The surface that the binder covered was a stretch of neighboring helices on a hemerythrin-like domain-containing protein from the Bacteroidota/Chlorobiota group, where leucine, isoleucine and alanine side chains lay among acidic and other polar ones. The binder was a 71-residue minibinder that met this surface with its helices 1 and 4. Every structure and every statement about binding here came from computation, and none from experiment.

Target sequence: MKNKEIFSLKVKQSESPISFFEEEYSRMTDMAAALDELYWDIEKEGINTHVIKTINETVNGFYNELSALFKMEEDILFKELKQAMPEKGLADALINENANILLLFDALKNIFSENDEIRKEKDLLQAEMIALADLLQRDAVKKNNMLVHEINILLPRQKLEEMRTKLKNGQFVHA

Starting binder: MTKRMKQVLYVIGAALLSQGGNEEDLDDVMDDFENGVDPEEIIEKYFSLVDNERMVAALLFLLKYFKEEMQ

Here is the predicted structure of the unmutated complex.
Amino acid sequence: MKNKEIFSLKVKQSESPISFFEEEYSRMTDMAAALDELYWDIEKEGINTHVIKTINETVNGFYNELSALFKMEEDILFKELKQAMPEKGLADALINENANILLLFDALKNIFSENDEIRKEKDLLQAEMIALADLLQRDAVKKNNMLVHEINILLPRQKLEEMRTKLKNGQFVHA
Amino acid sequence: MTKRMKQVLYVIGAALLSQGGNEEDLDDVMDDFENGVDPEEIIEKYFSLVDNERMVAALLFLLKYFKEEMQ
Repeated sequence: MKNKEIFSLKVKQSESPISFFEEEYSRMTDMAAALDELYWDIEKEGINTHVIKTINETVNGFYNELSALFKMEEDILFKELKQAMPEKGLADALINENANILLLFDALKNIFSENDEIRKEKDLLQAEMIALADLLQRDAVKKNNMLVHEINILLPRQKLEEMRTKLKNGQFVHA
Repeated sequence: MTKRMKQVLYVIGAALLSQGGNEEDLDDVMDDFENGVDPEEIIEKYFSLVDNERMVAALLFLLKYFKEEMQ
């Protein structure tokens, strides 16, 4: 059994901030899989009204969820990471990657507003969806590794409890 | 530059960063386009370590799209 899996189970049972973010990163992996599924839907069915509606609803929903998650990361988790590892590096890189992911979601949303050719729009949409799916998957893996190897090892229990309180008070309102 | 060209450029830039590149690599890609470098050569120069065939095909399409729209 991998060390990551043992550690994750203990964190989830305690309802720590580690387990909260681990669940969110698993959700990001699910988002990547959903974008990959939409890629194949386009390949099989082409561009039609149903596919466009599904893409728009999916992309907007994921953007909203990720925007909320990234704010909690940057306000709470990455601040603790930066304090625990005060040299430049990981926290700032993760913040920049968050911004890039959101920009790609914006790019995907805007493809249909300037549609001039149906064939070019199909290939463009699929190219952007695969790029976004790949980036989401890589980001989720990187962040989960950061949780396991940096946050849980470097932060004392008191800091983890402070983070848990901030997460509860920050309130995730699921619509 | 059209809004779609800017969007494609953002995707290319994000892919560069994801592969370990830096912010200046996007400027270098733009310089190469202005100097007539083909999209296939740009893939070799900037994306040689990408091992996902669909990602490579997607990047090549985006580069060709951008080149056609520049003309």

At the start, binder helix 1 ran past the target's E114, A107, L104 and L135, while helix 4 lay against D123, L124, A127, I130 and A131 and reached across to D36, Y39 and W40. Each design was made from, and compared with, the best one so far, called the template.

F61T, in helix 4, was predicted to bind better. The phenylalanine had rested on the target's D123 and L124, whereas the threonine touched D123 and A127. Binder R4 and V8 now reached L124, and R4 added a salt bridge to E128, so the smaller side chain may have let helix 1 settle closer. This design became the template.

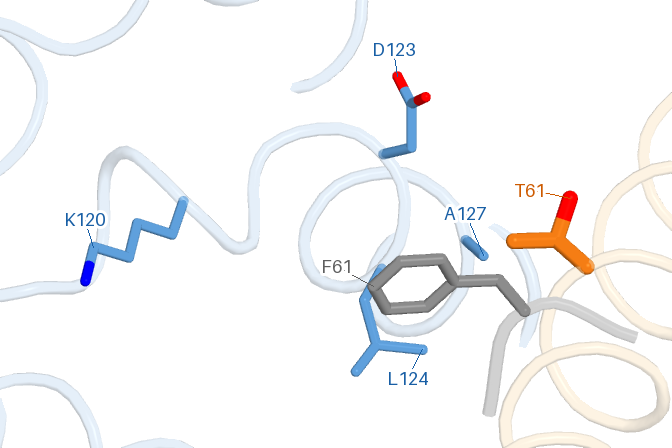
F61T beside target K120, D123, L124 and A127, with the old side chain in gray, the new one in orange and the target's residues in blue. Here and below, any dashes link polar atoms that lie close in one sampled model; the discussion ignores those that don't recur across predictions.

A14M, in helix 1, reduced predicted binding. The alanine had only grazed the target's L104 and L135. Methionine reached N100, I101 and L135, but binder R4 stopped packing against E121. Filling space here may have disturbed the fit at the other end of the helix, and the change was dropped.

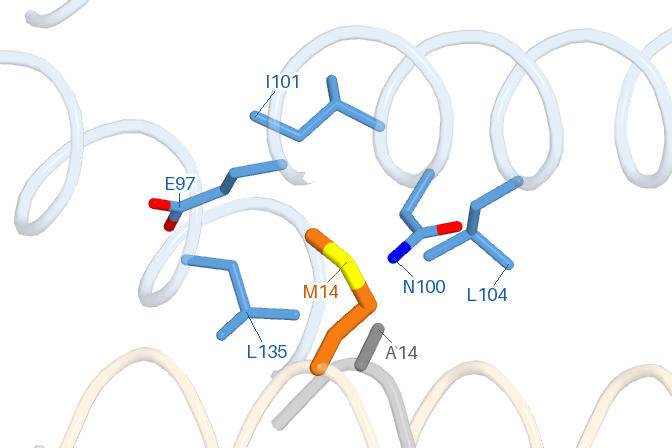
A14M with target E97, N100, I101, L104 and L135.

R4Q in helix 1 together with R54I in helix 4 was computed to be strongly unfavorable, and no reliable pose emerged. Binder R4 had formed salt bridges with the target's E121 and E128, and R54 one with D36. Neither replacement could pair with an acid in that way, but this design could not show which loss mattered. The template was unchanged.

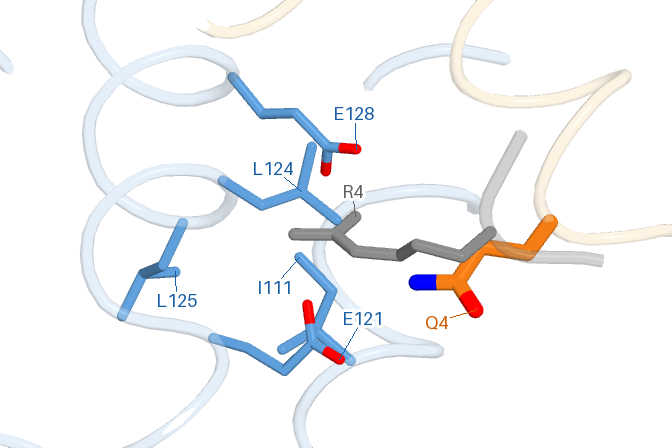
R4Q with target I111, E121, L124, L125 and E128.

With M55Q, in helix 4, the binder was predicted to bind worse. Methionine had lain across the target's A131 and D134. Glutamine formed a hydrogen bond to D134 but left A131, and binder R54 lost touch with I130. An exposed hydrogen bond was probably poor payment for the lost nonpolar contact, and M55 stayed.

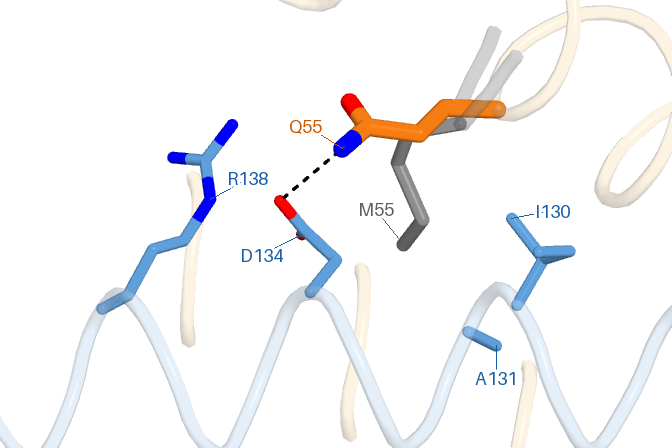
M55Q with target I130, A131, D134 and R138.

M55K was predicted to destabilize the complex greatly. Lysine made a salt bridge with the target's D134, but it too gave up A131, and it brought a positive charge close to the target's R138. That repulsion may explain why it fared worse than glutamine. It was not kept.

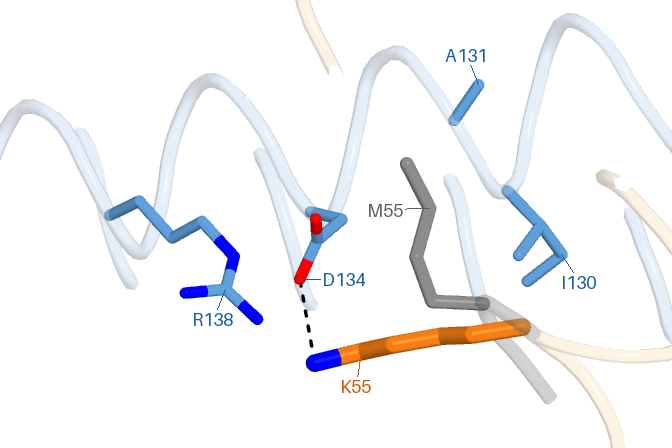
M55K with target I130, A131, D134 and R138.

R4Q paired with S48G, in a binder loop, improved predicted binding. Glutamine gave up the salt bridges to the target's E121 and E128 and lay against I118 and L124, while position 48 had no lasting target contact as either residue. Neither change could be credited alone, but the R4 salt bridges were evidently dispensable, which cast suspicion on R54I in the earlier pair. Both changes entered the template.

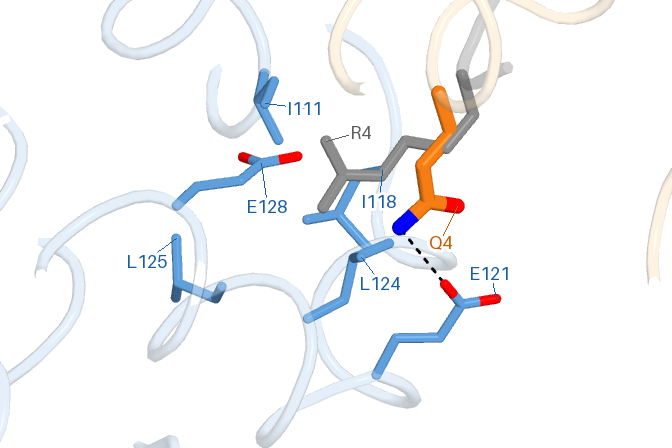
R4Q with target I111, I118, E121, L124, L125 and E128.

V11M with A14L, both in helix 1, was predicted to bind far worse. The original residues had only brushed the target around L104. In a shifted pose, M11 met the target's N100, L14 found no stable partner, and binder A58 came away from I130. The added bulk may have unseated the binder, though the two effects could not be separated. Both changes were discarded.

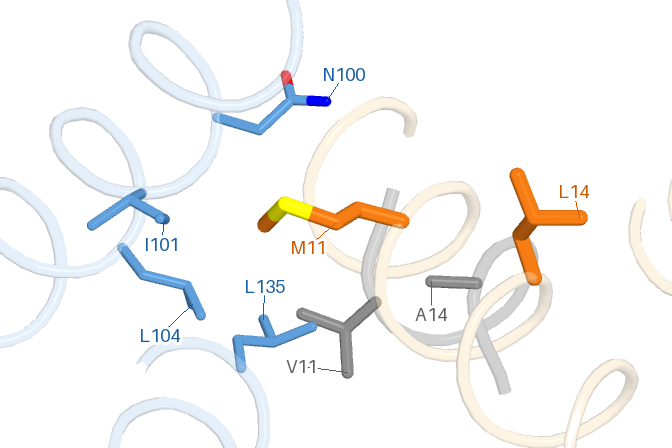
V11M and A14L with target N100, I101, L104 and L135, the old binder superimposed on the new pose.

Predicted binding fell sharply with Y10K in helix 1 and V50P in a loop. The tyrosine had covered the target's L103 and L104, whereas lysine scarcely reached L104. Proline lost the valine's faint contact with the target's R138. Uncovering the leucines and constraining the loop backbone were both plausible costs, and neither change was retained.

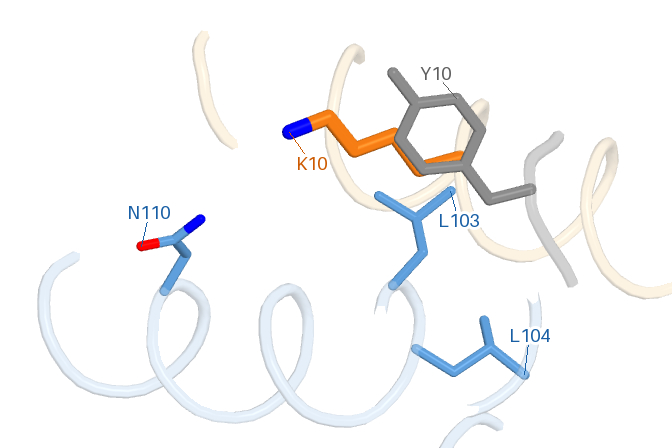
Y10K with target L103, L104 and N110.

L49D, in the same loop, was computed to be highly unfavorable. Neither residue held a contact with the target, and the small rearrangements elsewhere, including binder T61 leaving A127, did not explain so large a loss. The leucine may have supported the binder's own fold, and it remained in the template.

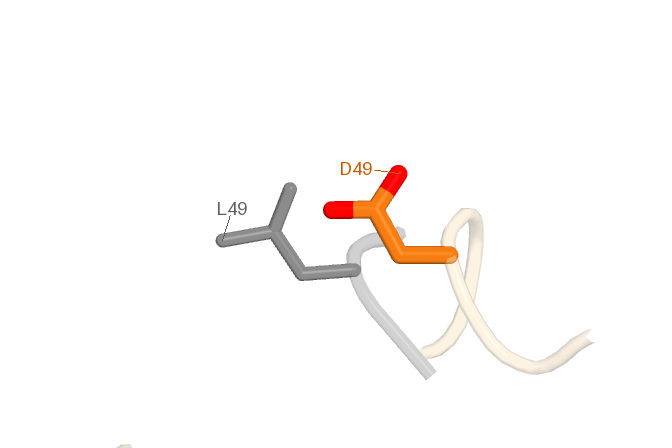
L49D, with no target residue near enough to be drawn.

R54Y, in helix 4, greatly reduced predicted binding. Arginine had paired with the target's D36 and leaned on I130. Tyrosine lost both contacts and lay against W40 instead. An aromatic neighbor was apparently no substitute for the charge pair, so R54 stayed.

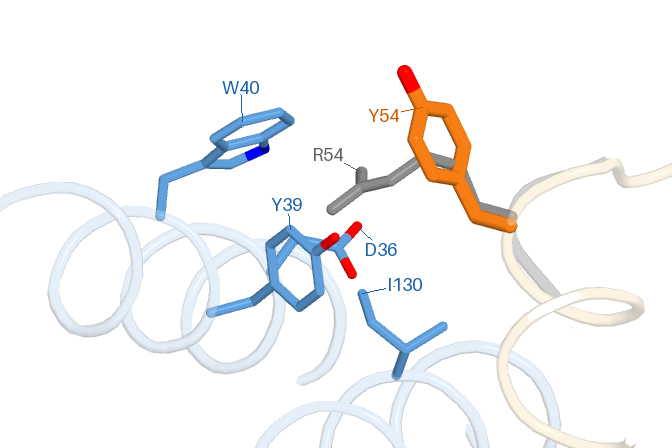
R54Y with target D36, Y39, W40 and I130.

K3R, near the start of helix 1, left predicted binding essentially unchanged. Arginine preserved the lysine's salt bridge to the target's E114 and added contact with I111. The two basic residues seemed interchangeable at this edge of the interface, and the template kept its lysine.

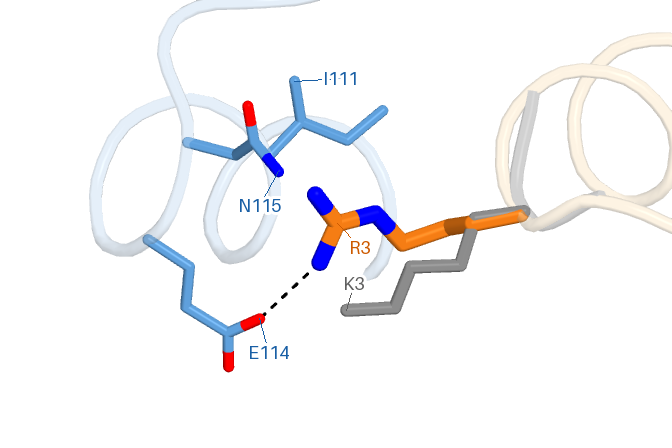
K3R with target I111, E114 and N115.

R54M was predicted to destabilize the complex. Methionine retained the target's I130 and added Y39 and W40, but could not form the salt bridge to D36. Its flexible chain may have recovered more packing than tyrosine had, which would fit the smaller loss. Both results pointed to the value of the charge, and the change was set aside.

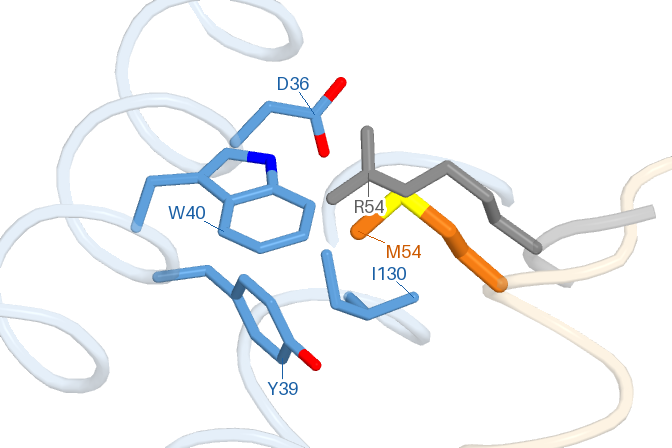
R54M with target D36, Y39, W40 and I130.

A58L, in helix 4, was predicted to bind much worse. Alanine had fitted against the target's A127 and I130, while leucine touched Q126 and A127. The pose moved, with binder T61 losing A127 and Y65 losing L124. The helices probably lay too close here to admit a larger side chain, and the alanine was retained.

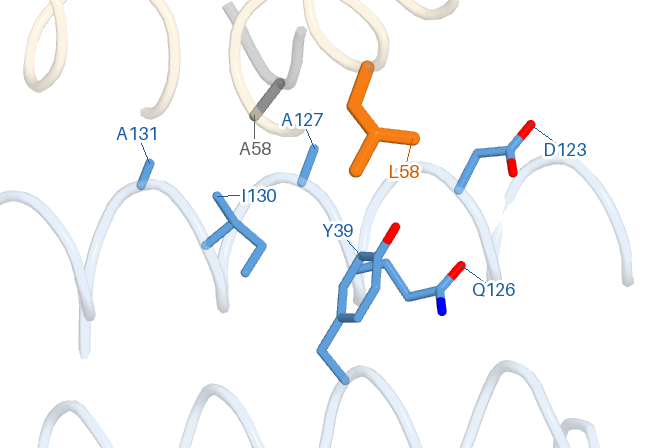
A58L with target Y39, D123, Q126, A127, I130 and A131.

A14Q, in helix 1, was predicted to stabilize the complex. Alanine had made light contact with the target's N100, L104 and L135, and glutamine only skimmed N100. The pose shifted, however: binder Q4 left L124 to pack against A107 and hydrogen-bond to N110, V8 met L104, and Y10 left L103. The gain seemed to come from this reseating of helix 1, perhaps because a polar side chain could stay exposed where methionine had pressed into the target. This design became the template.

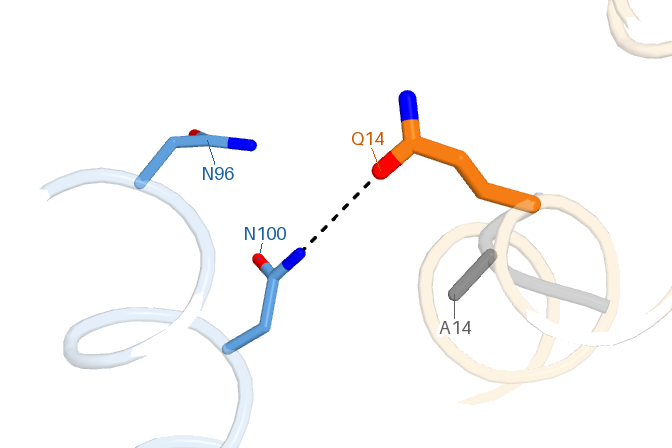
A14Q with target N96 and N100, the old binder superimposed on the new pose.

M55R with L62G, both in helix 4, was computed to be very unfavorable and yielded no dependable pose. M55 had covered the target's A131 and D134, and L62 had covered A127. Arginine might have met the same repulsion as lysine, while glycine removed a nonpolar side chain and tends to weaken a helix. Either could have been responsible, and neither was kept.

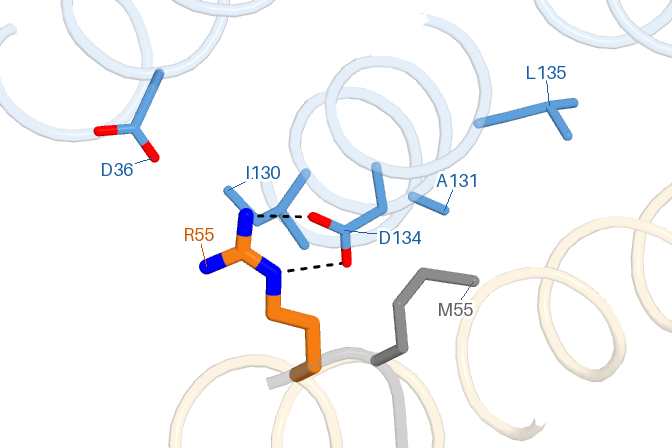
M55R with target D36, I130, A131, D134 and L135.

V11Y, in helix 1, lowered predicted binding steeply. Valine had sat against the target's N100 and L104, and tyrosine exchanged L104 for L135. In helix 4, binder A58 lost I130 and F66 lost L124. The ring may have propped the binder away from the surface, in keeping with the earlier design containing V11M. The valine stayed.

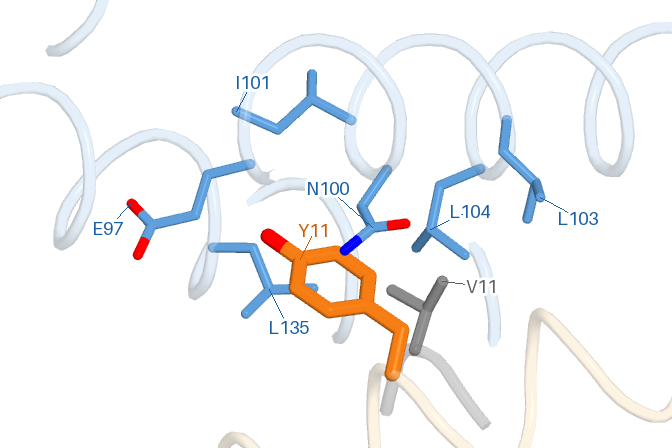
V11Y with target E97, N100, I101, L103, L104 and L135.

With Q19F, toward the end of helix 1, the binder was predicted to bind far worse. Glutamine had both packed against the target's R138 and hydrogen-bonded to it. Phenylalanine could not make that bond and hardly touched the arginine, and binder A58 lost I130. The position appeared to need a polar partner for R138, so Q19 was retained.

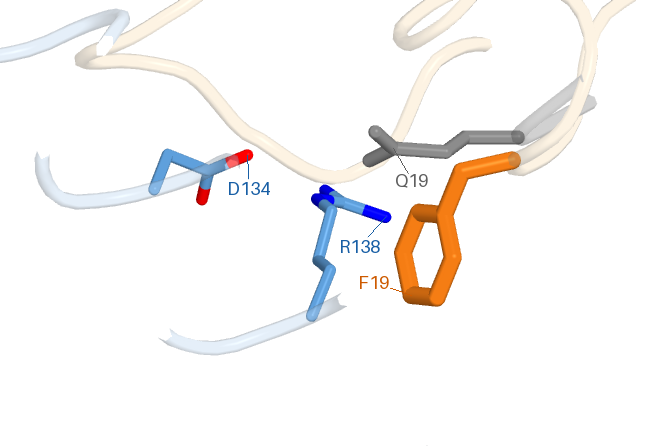
Q19F with target D134 and R138.

Y65W, in helix 4, was predicted to destabilize the complex severely. Tyrosine had lain against the target's E121 and L124 and hydrogen-bonded to E121. Tryptophan kept only L124, and the pose shifted, taking binder Q4 away from A107 and N110, and V8 away from L104. The missing hydroxyl and the larger ring probably both contributed, and the change was not adopted.

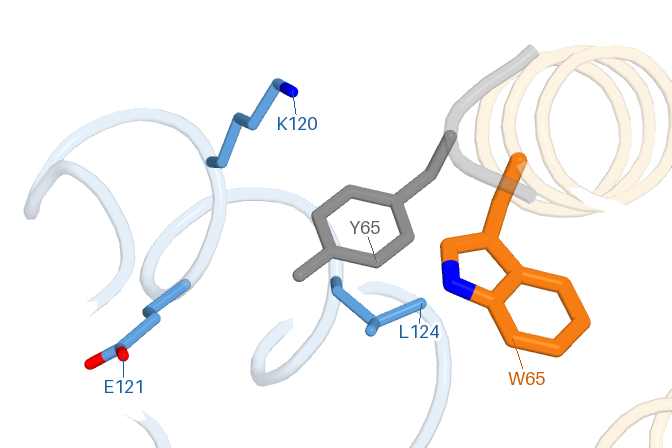
Y65W with target K120, E121 and L124.

The best design overall was therefore the template carrying R4Q, A14Q, S48G and F61T. It was predicted to bind far better than the starting binder, and its interface was modelled with confidence.

Final binder: MTKQMKQVLYVIGQALLSQGGNEEDLDDVMDDFENGVDPEEIIEKYFGLVDNERMVAALLTLLKYFKEEMQ

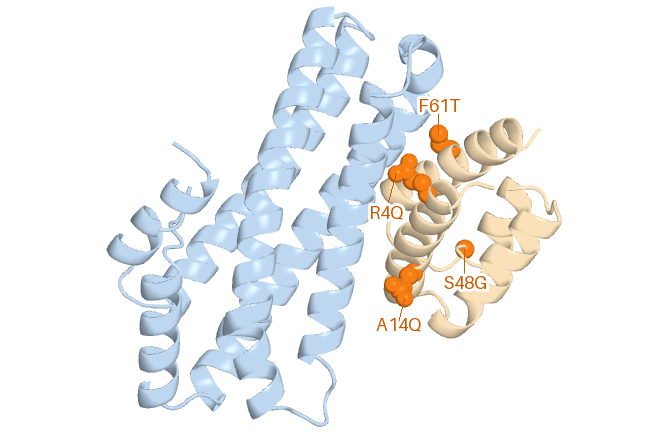
The whole final complex, with the target in pale blue, the binder in pale orange and the side chains that differ from the start as orange spheres.

On this target, the predictions favored a close-fitting nonpolar center built from modest side chains. Binder A58, T61 and L62 gathered around the target's A127, M55 covered A131, and F66 lay on L124, while V8, V11 and I12 enclosed L104. Position 58 did best with alanine, 61 with threonine in place of phenylalanine, 11 with a compact valine, and 55 with nonpolar methionine.

Around that center, the predictions favored specific polar partners: binder R54 for the target's D36, Q19 for R138, and Y65 with its hydroxyl for E121. Hydrogen bonds from Q4 to N110 and from N52 to D134 completed the modelled rim, though neither was tested alone. Position 14 did best with a glutamine that made little contact, and position 3 accepted either lysine or arginine.

The changes to avoid, by these predictions, were extra bulk at binder positions 11, 58 and 65, large nonpolar residues at 14 and 19, loss of the charge at 54, a polar or positive residue at 55, and an acid in place of L49, even though that leucine lay off the interface. New contacts at a changed position often came with worse predicted binding, and the favored designs were those that appeared to keep both helices well seated.